# Side-chain requirements of a minibinder against an actinomycete HIT protein

The starting design was an 82-residue minibinder set against a HIT domain-containing protein from Actinomycetes.

Target sequence: MTASFDLDAYNERARNGPCFICAMLAGTPGFEHRIVYDDGAHVAFLDRYPTLPGKLLVAPRAHVEDTIGGLTEARYLALHRVVHRVAGALAATVPTERLYVLSLGSRQGHAHVHWHVAALPPGVPYEQQQFHALMAEGAGVLPEDPEQADQLAAALRARLDHPDQRGA

Starting binder: GVRVLVVNLVLDEDGRAVAAVEFDDGRSVEISEERLREVVAELARIARERGVRLRIFSDGDTLYIEIESNDEVRRLIDDLFR

Co-folded model of the target and the binder:
């Protein structure tokens, strides 16, 4: 390696970049996400690099870094009512065989707590289903199609703003 | 082995959002988001053609990329960032 670049300054920017959720909420240019739900305490938005159509993130608006130590039981439950509602909207909007809901708590990831919500479409081969919504193997992330993403966000917003009528 | 890349969206000196790519050997490079998408597509092509496993986990503005690598694959990956 023959780089003469200020490597220490560069590495600090990479490691200490802004919290992407807080930057999104502050309107920081370049950190825009398609927000589909916002009740003043909780936010749901489309993932920037999805491996499945409609992959969502749900988070408290407040920067909380510890799922249990940073959320009372009541706040945890209120957040998870939103997770449930958002997951239902996703399943009603894209073809869905199963829903995956998870949060990762290690210090390696983003410290602002959030939950991934992903829909497994029908027809995914059995041996791929467990990790299909979590990571891509061999195929990468979905190509960016801003028009499709805008249309999906609009459909989700409409459902989340207007309670779905239950058919039976 | 395995080559690991972690990609974060960060602000550069001008306040613009760029993709900061950290390598498991301590190197870091900045690329545009457009270039990042091209690099991810090229990594998928390399993995397919060389028969090595590629795993990508996406978490908001971060990509965690793991690709099985020998010396040849590492060189091909390094060439993507020149």
């Amino acid at each position: 390696m023959t780089a003469s670049f200020d490597l220490d300054a560069y590495n600090e920017r990479a490691r200490n970049g802004p919290c992407f959720i807080c930057a999104m909420l502050a309107g920081t240019p370049g950190f825009e996400h398609r927000i589909v739900y916002d009740d003043g305490a909780h936010v749901a938005f489309l993932d920037r690099y999805p491996t499945l159509p409609g992959k969502l993130l749900v988070a408290p608006r407040a920067h909380v870094e510890d799922t249990i130590g940073g959320l009372t039981e009541a706040r945890y439950l209120a957040l998870h009512r939103v997770v449930h509602r958002v997951a239902g909207a996703l399943a009603a909007t894209v073809p869905t065989e199963r829903l995956y809901v998870l949060s990762l708590g290690s210090r390696q990831g983003h410290a602002h707590v959030h939950w991934h919500v992903a829909a497994l479409p029908p027809g995914v081969p059995y041996e791929q289903q467990q990790f299909h919504a979590l990571m891509a193997e061999g195929a990468g992330v979905l190509p960016e199609d801003p028009e499709q993403a805008d249309q999906l966000a609009a459909a989700l917003r409409a459902r989340l703003d207007h309670p779905d009528q239950r058919g039976a | 082995g395995v080559r690991v890349l972690v990609v974060n969206l960060v602000l550069d000196e001008d306040g613009r959002a760029v993709a900061a790519v950290e390598f498991d050997d301590g190197r870091s490079v900045e690329i545009s988001e457009e270039r990042l998408r091209e690099v991810v597509a090229e990594l998928a092509r390399i993995a397919r053609e060389r028969g090595v496993r590629l795993r990508i986990f996406s978490d908001g503005d971060t990509l965690y990329i793991e690709i099985e690598s020998n010396d040849e694959v590492r060189r091909l990956i390094d060439d993507l960032f020149r």

The binder's fourth strand paired with the target backbone at Ala136 and Gly138 and ran toward target His114 and His116. Its first two strands covered target Phe31, and its first helix lay against target Tyr49. All structures and outcomes here were computed by a model, not measured at the bench.

Each variant was built on the best design so far, the template. Mutated positions belong to the binder, and the residues they contact to the target.

## 1. Ala17Pro + Arg27Thr + Glu30Gln

Ala17 rested on Gly30 and Phe31, Glu30 formed a salt bridge with Arg13, and Arg27 had no steady partner. According to the model, these mutations likely had little effect on binding. Pro17 kept only Gly30 and the salt bridge disappeared, suggesting that the lost contacts were dispensable.

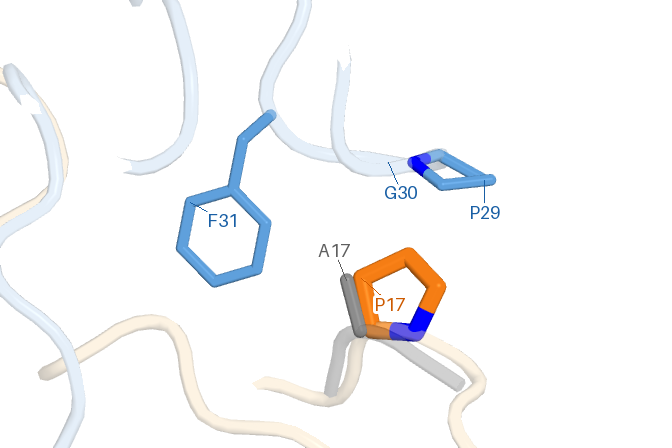
Ala17Pro beside target Pro29, Gly30 and Phe31, with the old side chain gray, the new one orange and the target blue. Each close-up shows one of several predicted models, with close polar atoms joined by dashes; the text counts only contacts that most of the models share.

## 2. Val10Phe + Ile56Phe + Tyr64Gln

Val10 grazed the target, Ile56 paired with the Ala136 backbone and touched Gly140, and Tyr64 engaged Gln108. Our calculations indicated that the variant disfavored complex formation. No reliable pose emerged; crowding by either phenylalanine was one possible cause.

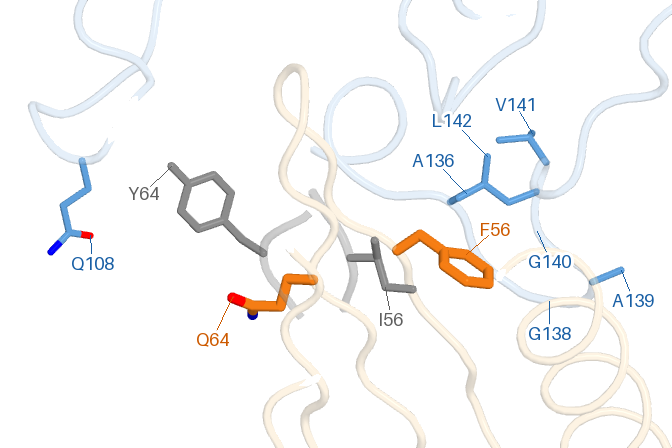
Ile56Phe and Tyr64Gln with target Gln108, Ala136 and Gly140.

## 3. Arg55Ser + Phe57Val + Ser58Leu

Arg55 touched Met135 and formed a salt bridge with Glu137. Phe57 contacted Leu104, His116, Leu134 and Met135, while Ser58 hydrogen-bonded to Asp47, Tyr49 and Lys55. The variant was classified as strongly affinity-reducing in the prediction. Its placement was uncertain, and none of these strand mutations could be singled out.

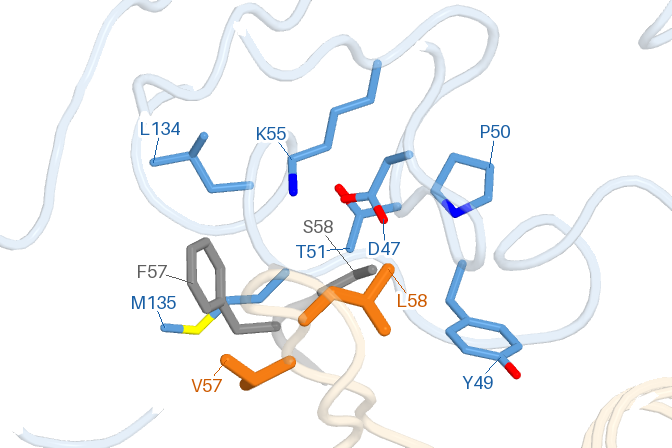
Ser58Leu and Phe57Val with target Asp47, Tyr49, Leu134 and Met135.

## 4. Arg55Phe

Here Arg55, the partner of Met135 and Glu137, was changed alone. The modelled binder performed like the template. Phe55 lay against Glu137, so the charge pairing appeared unnecessary.

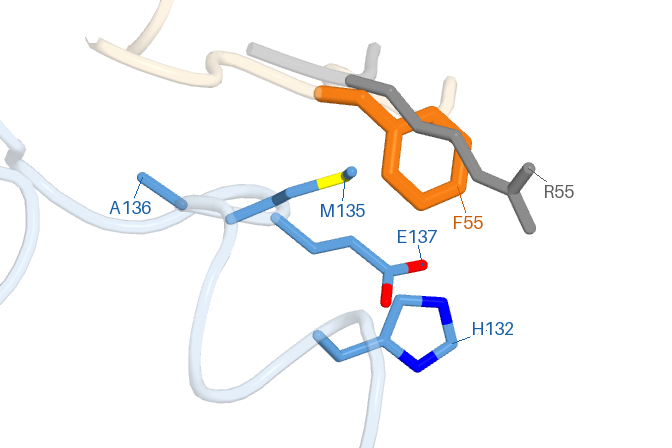
Arg55Phe near target Met135 and Glu137.

## 5. Leu11Asp

Leu11 lay against Phe31. The predicted effect on binding was unfavorable. The model found no dependable pose, plausibly because a carboxylate is costly to shield from water against an aromatic ring.

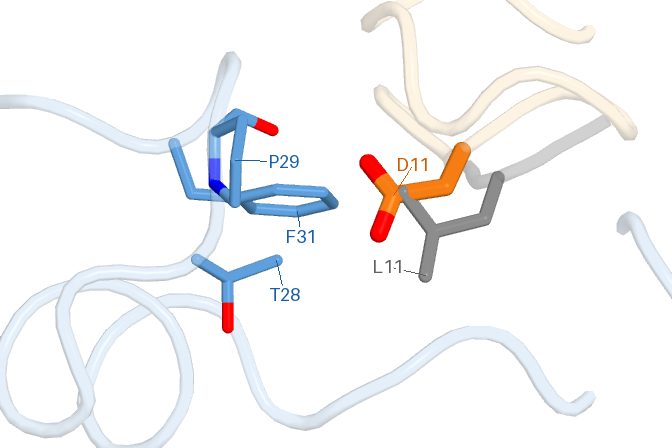
Leu11Asp, overlaid on the template's pose, near target Pro29 and Phe31.

## 6. Phe57Met

The Phe57 ring sat among Leu104, His116, Leu134 and Met135. From what the model said, the mutation likely enhanced binding, and it entered the template. Met57 touched only Leu134 and Met135, while binder Ser58 exchanged its Asp47 bond for backbone pairing with Leu134. The flexible side chain may have let the strands settle together, outweighing the loss of binder Arg37's salt bridge to Glu144.

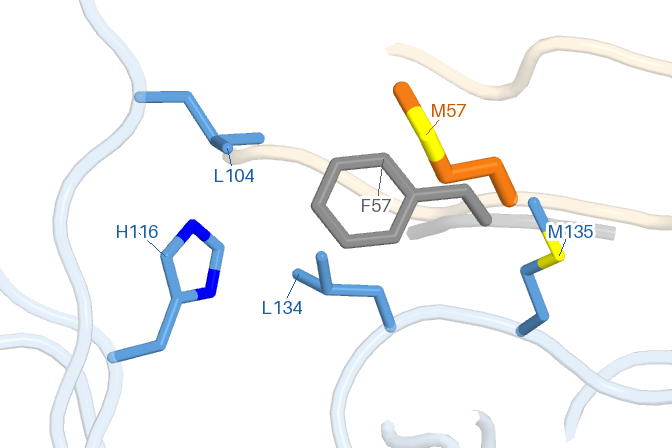
Phe57Met among target Leu104, His116, Leu134 and Met135.

## 7. Ala44Asp

Ala44, in the first helix, touched Ala139. Our calculations indicated that the mutation favored complex formation, and it was retained. Asp44 still touched Ala139 and gained no partner, so the contacts did not explain the improvement.

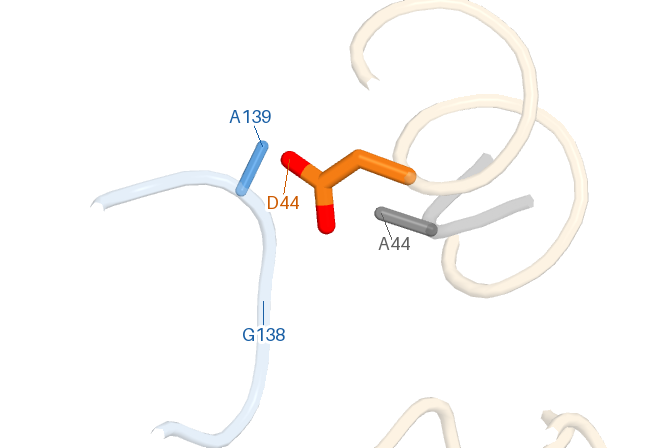
Ala44Asp beside target Gly138 and Ala139.

## 8. Ser28Ala + Leu54Met + Asp59Glu

Ser28 by now had no steady contact, and Leu54 paired with Gly138. Asp59 touched Leu104 and hydrogen-bonded to His110, His114 and His116. The variant was predicted to be affinity-enhancing and became the template.

Met54 additionally reached Ala139. Glu59 gave up His110 but kept the other histidine bonds and pressed against His116, while binder Ile56 and Leu63 gained Leu142. The longer side chains may have filled the interface better, although no mutation could be credited alone.

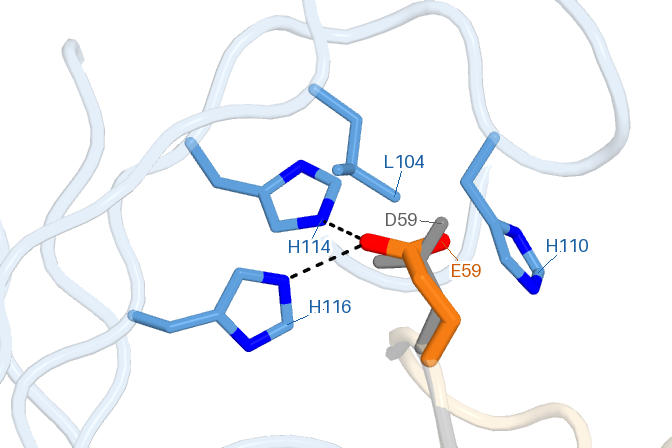
Asp59Glu with target Leu104, His110, His114 and His116.

## 9. Gly60Pro

Gly60, in the loop after the fourth strand, only brushed Phe20, Asp47 and nearby histidines. The modelled binder greatly underperformed the template. Pro60 contacted Phe20, Leu57, His114 and His116, but binder Glu59 lost its packing on His116, and binder Asp61 approached the like-charged Asp47. The rigid ring probably distorted a turn suited to glycine.

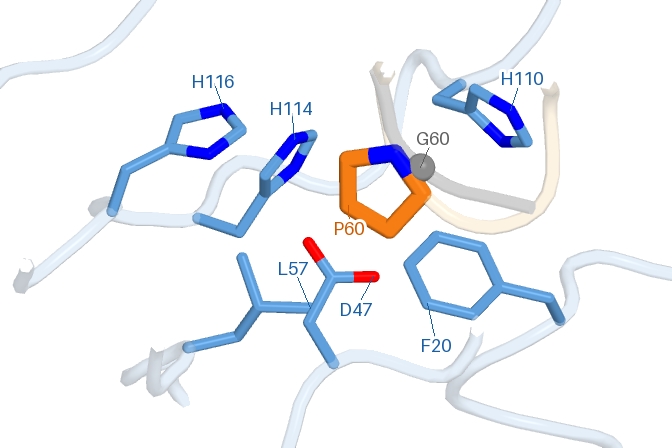
Gly60Pro among target Phe20, Leu57, His114 and His116.

## 10. Glu33Gln

Glu33 formed a salt bridge with Arg48. The predicted effect on binding was essentially null, and the template stood. Gln33 bonded to the Gly30 backbone instead, perhaps compensating for the lost bridge.

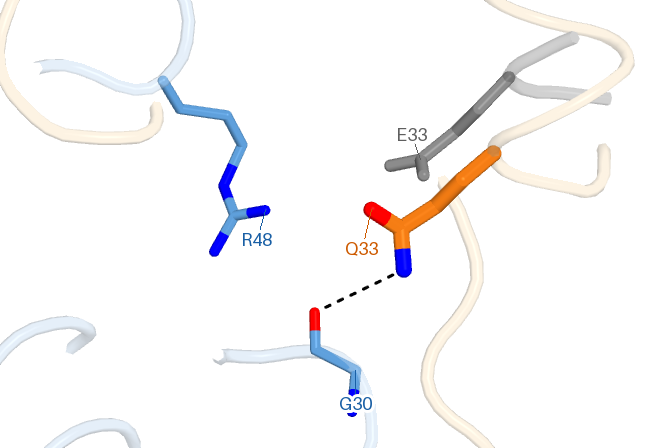
Glu33Gln with target Gly30 and Arg48.

## 11. Leu9Asp + Ser58Leu + Gly60Ser

Leu9 touched Phe31, Ser58 bonded to the Tyr49 and Leu134 backbones, and Gly60 made only glancing contacts. According to the model, the variant likely diminished binding severely. No pose was convincing. Charge beside Phe31, a lost hydroxyl or a crowded turn could each have contributed.

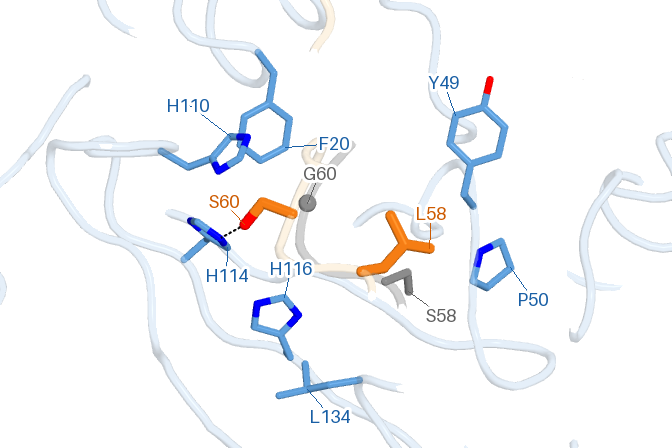
Gly60Ser and Ser58Leu with target Phe20, Tyr49, His114 and Leu134.

## 12. Leu36Gly + Arg55Asp + Glu59Gln

Leu36 rested on Tyr49, Arg55 on Met135, and Glu59 bonded to His114 and His116. Our calculations indicated that the variant strongly disfavored complex formation. With no trustworthy pose, the cause remained open: glycine could have weakened the helix, Asp55 repelled target Glu137, or Gln59 suited the histidines less.

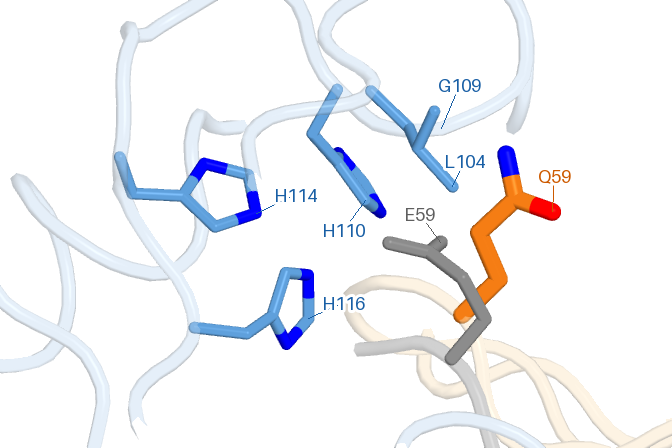
Glu59Gln with target Leu104, His114 and His116.

## 13. Glu59Leu

Besides its histidine bonds, Glu59 leaned on Leu104 and His116. The mutation was classified as affinity-reducing in the prediction. Leu59 touched Leu104 and Leu134 and bonded to His110 through its backbone, but this apparently could not replace the carboxylate's bonds to His114 and His116.

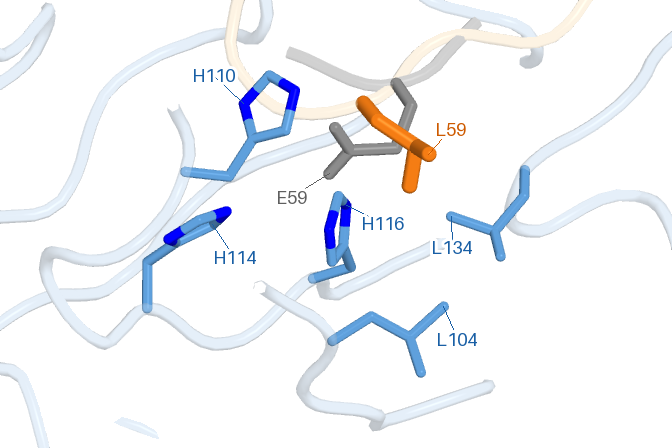
Glu59Leu among target Leu104, His114, His116 and Leu134.

## 14. Leu9Ala

Leu9 helped cover Phe31. The modelled binder underperformed the template. Ala9 still reached the ring, but a methyl group presumably buried less of it.

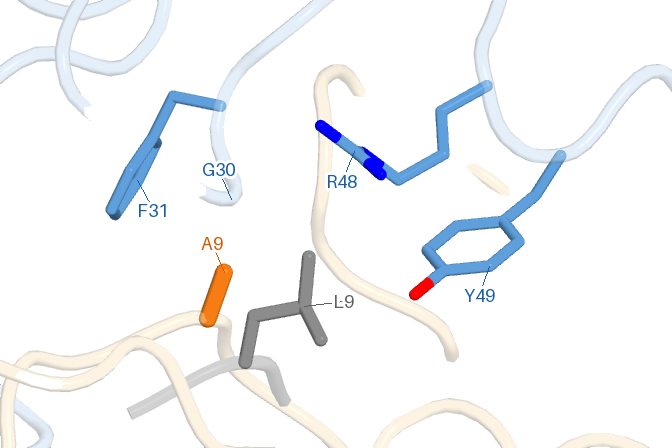
Leu9Ala near target Phe31 and Arg48.

## 15. Ala41Thr + Arg53Lys + Leu63Lys

Ala41 touched Pro143, Arg53 formed a salt bridge with Glu137, and Leu63 contacted Tyr49 and Leu142. The predicted effect on binding was highly unfavorable, and the binder could not be placed reliably. A lysine charge between hydrophobic partners at position 63 was a plausible cause, though it was never tested alone.

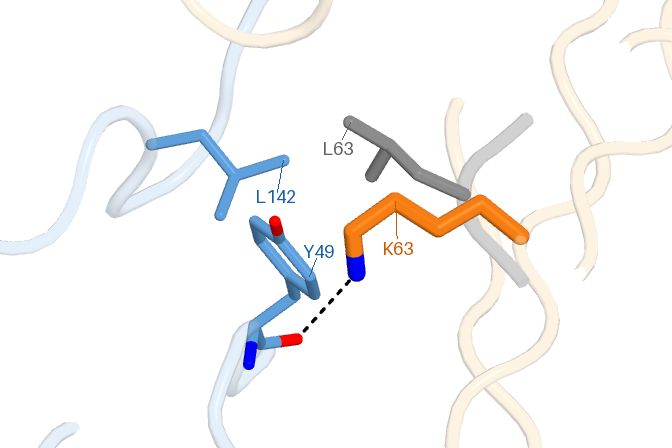
Leu63Lys with target Tyr49 and Leu142.

## 16. Asp44Val

Asp44 lay against Ala139. From what the model said, the mutation likely diminished binding. Val44 kept that contact, while binder Asp61 drew near Asp47. Aspartate had now outperformed both alanine and valine, hinting at a polar preference that the local contacts did not explain.

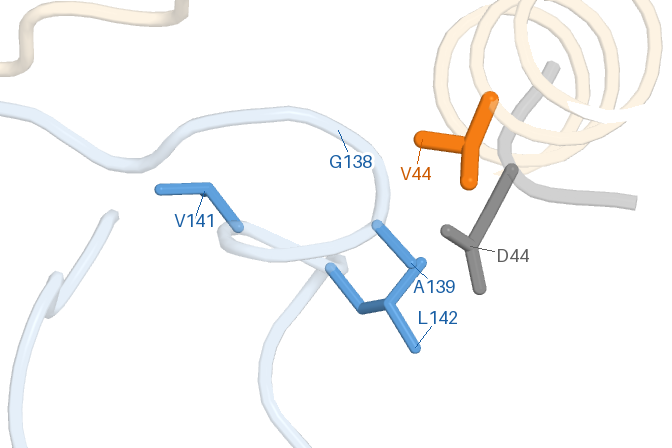
Asp44Val near target Ala139 and Leu142.

## 17. Leu11Glu

Leu11 still rested on Phe31. Our calculations indicated that the mutation strongly disfavored complex formation. As with aspartate, no dependable pose resulted, suggesting that this patch rejected acidic side chains of either length.

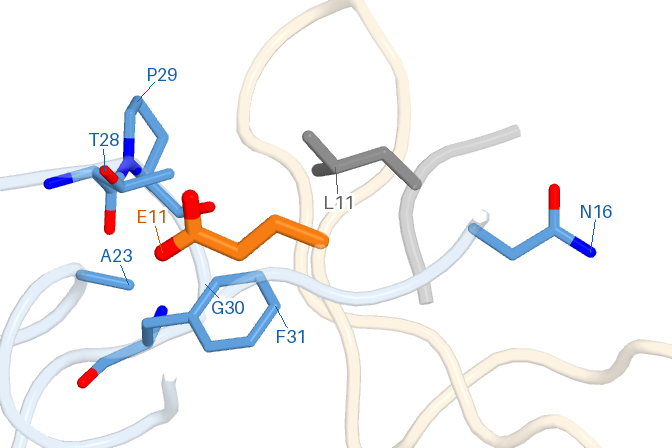
Leu11Glu, overlaid on the template's pose, near target Pro29, Gly30 and Phe31.

## 18. Leu9Gly + Leu36Ile + Arg53Phe

Leu9 contacted Phe31, Leu36 contacted Tyr49, and Arg53 paired with Glu137. The variant was predicted to be sharply affinity-reducing. Ile36 kept Tyr49, but Phe53 had no steady partner, Gly9 scarcely reached Phe31, and other binder contacts with Phe31 and Pro143 lapsed. Exposing Phe31 probably contributed, as with Leu9Ala, but the effects could not be separated.

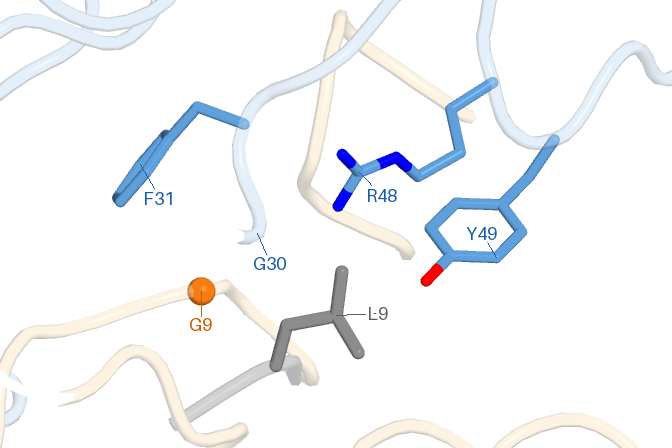
Leu9Gly near target Phe31 and Arg48.

## What the predictions favored

The best design was variant 8, which carried Ser28Ala + Ala44Asp + Leu54Met + Phe57Met + Asp59Glu. Its modelled interface was confident, and it was predicted to bind far better than the starting design.

Best binder: GVRVLVVNLVLDEDGRAVAAVEFDDGRAVEISEERLREVVAELDRIARERGVRMRIMSEGDTLYIEIESNDEVRRLIDDLFR

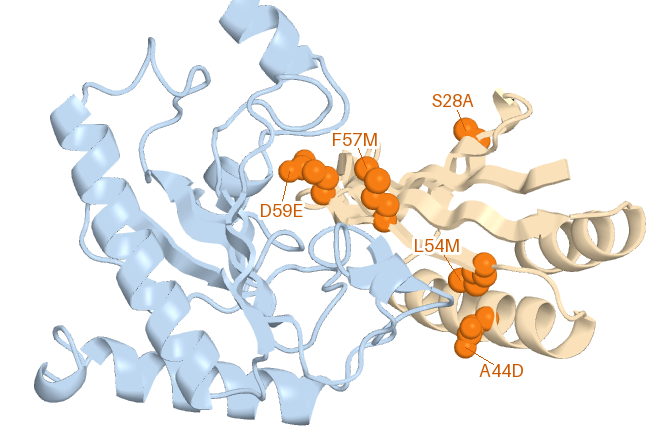
The final complex, with the target pale blue, the binder pale orange and side chains that differ from the start as orange spheres.

The predictions favored a binder strand, residues 54 to 58, paired with the backbone of target Gly138, Ala136 and Leu134. Methionine was preferred to phenylalanine at position 57, and an acidic residue at 59 suited target His114 and His116. Leucines at 9 and 11 covered target Phe31, and aspartate did best at 44. Binder Leu36 and Leu63 covered target Tyr49, and binder Asp61 paired with target Arg48, although none of these was varied alone. Positions 33 and 55 each tolerated losing their charge.

The predictions argued against acids at position 11, small residues at 9, valine at 44, leucine at 59 and proline in place of Gly60. Leucine at 58 and lysine at 63 were also suspect, but only on the evidence of combined mutations.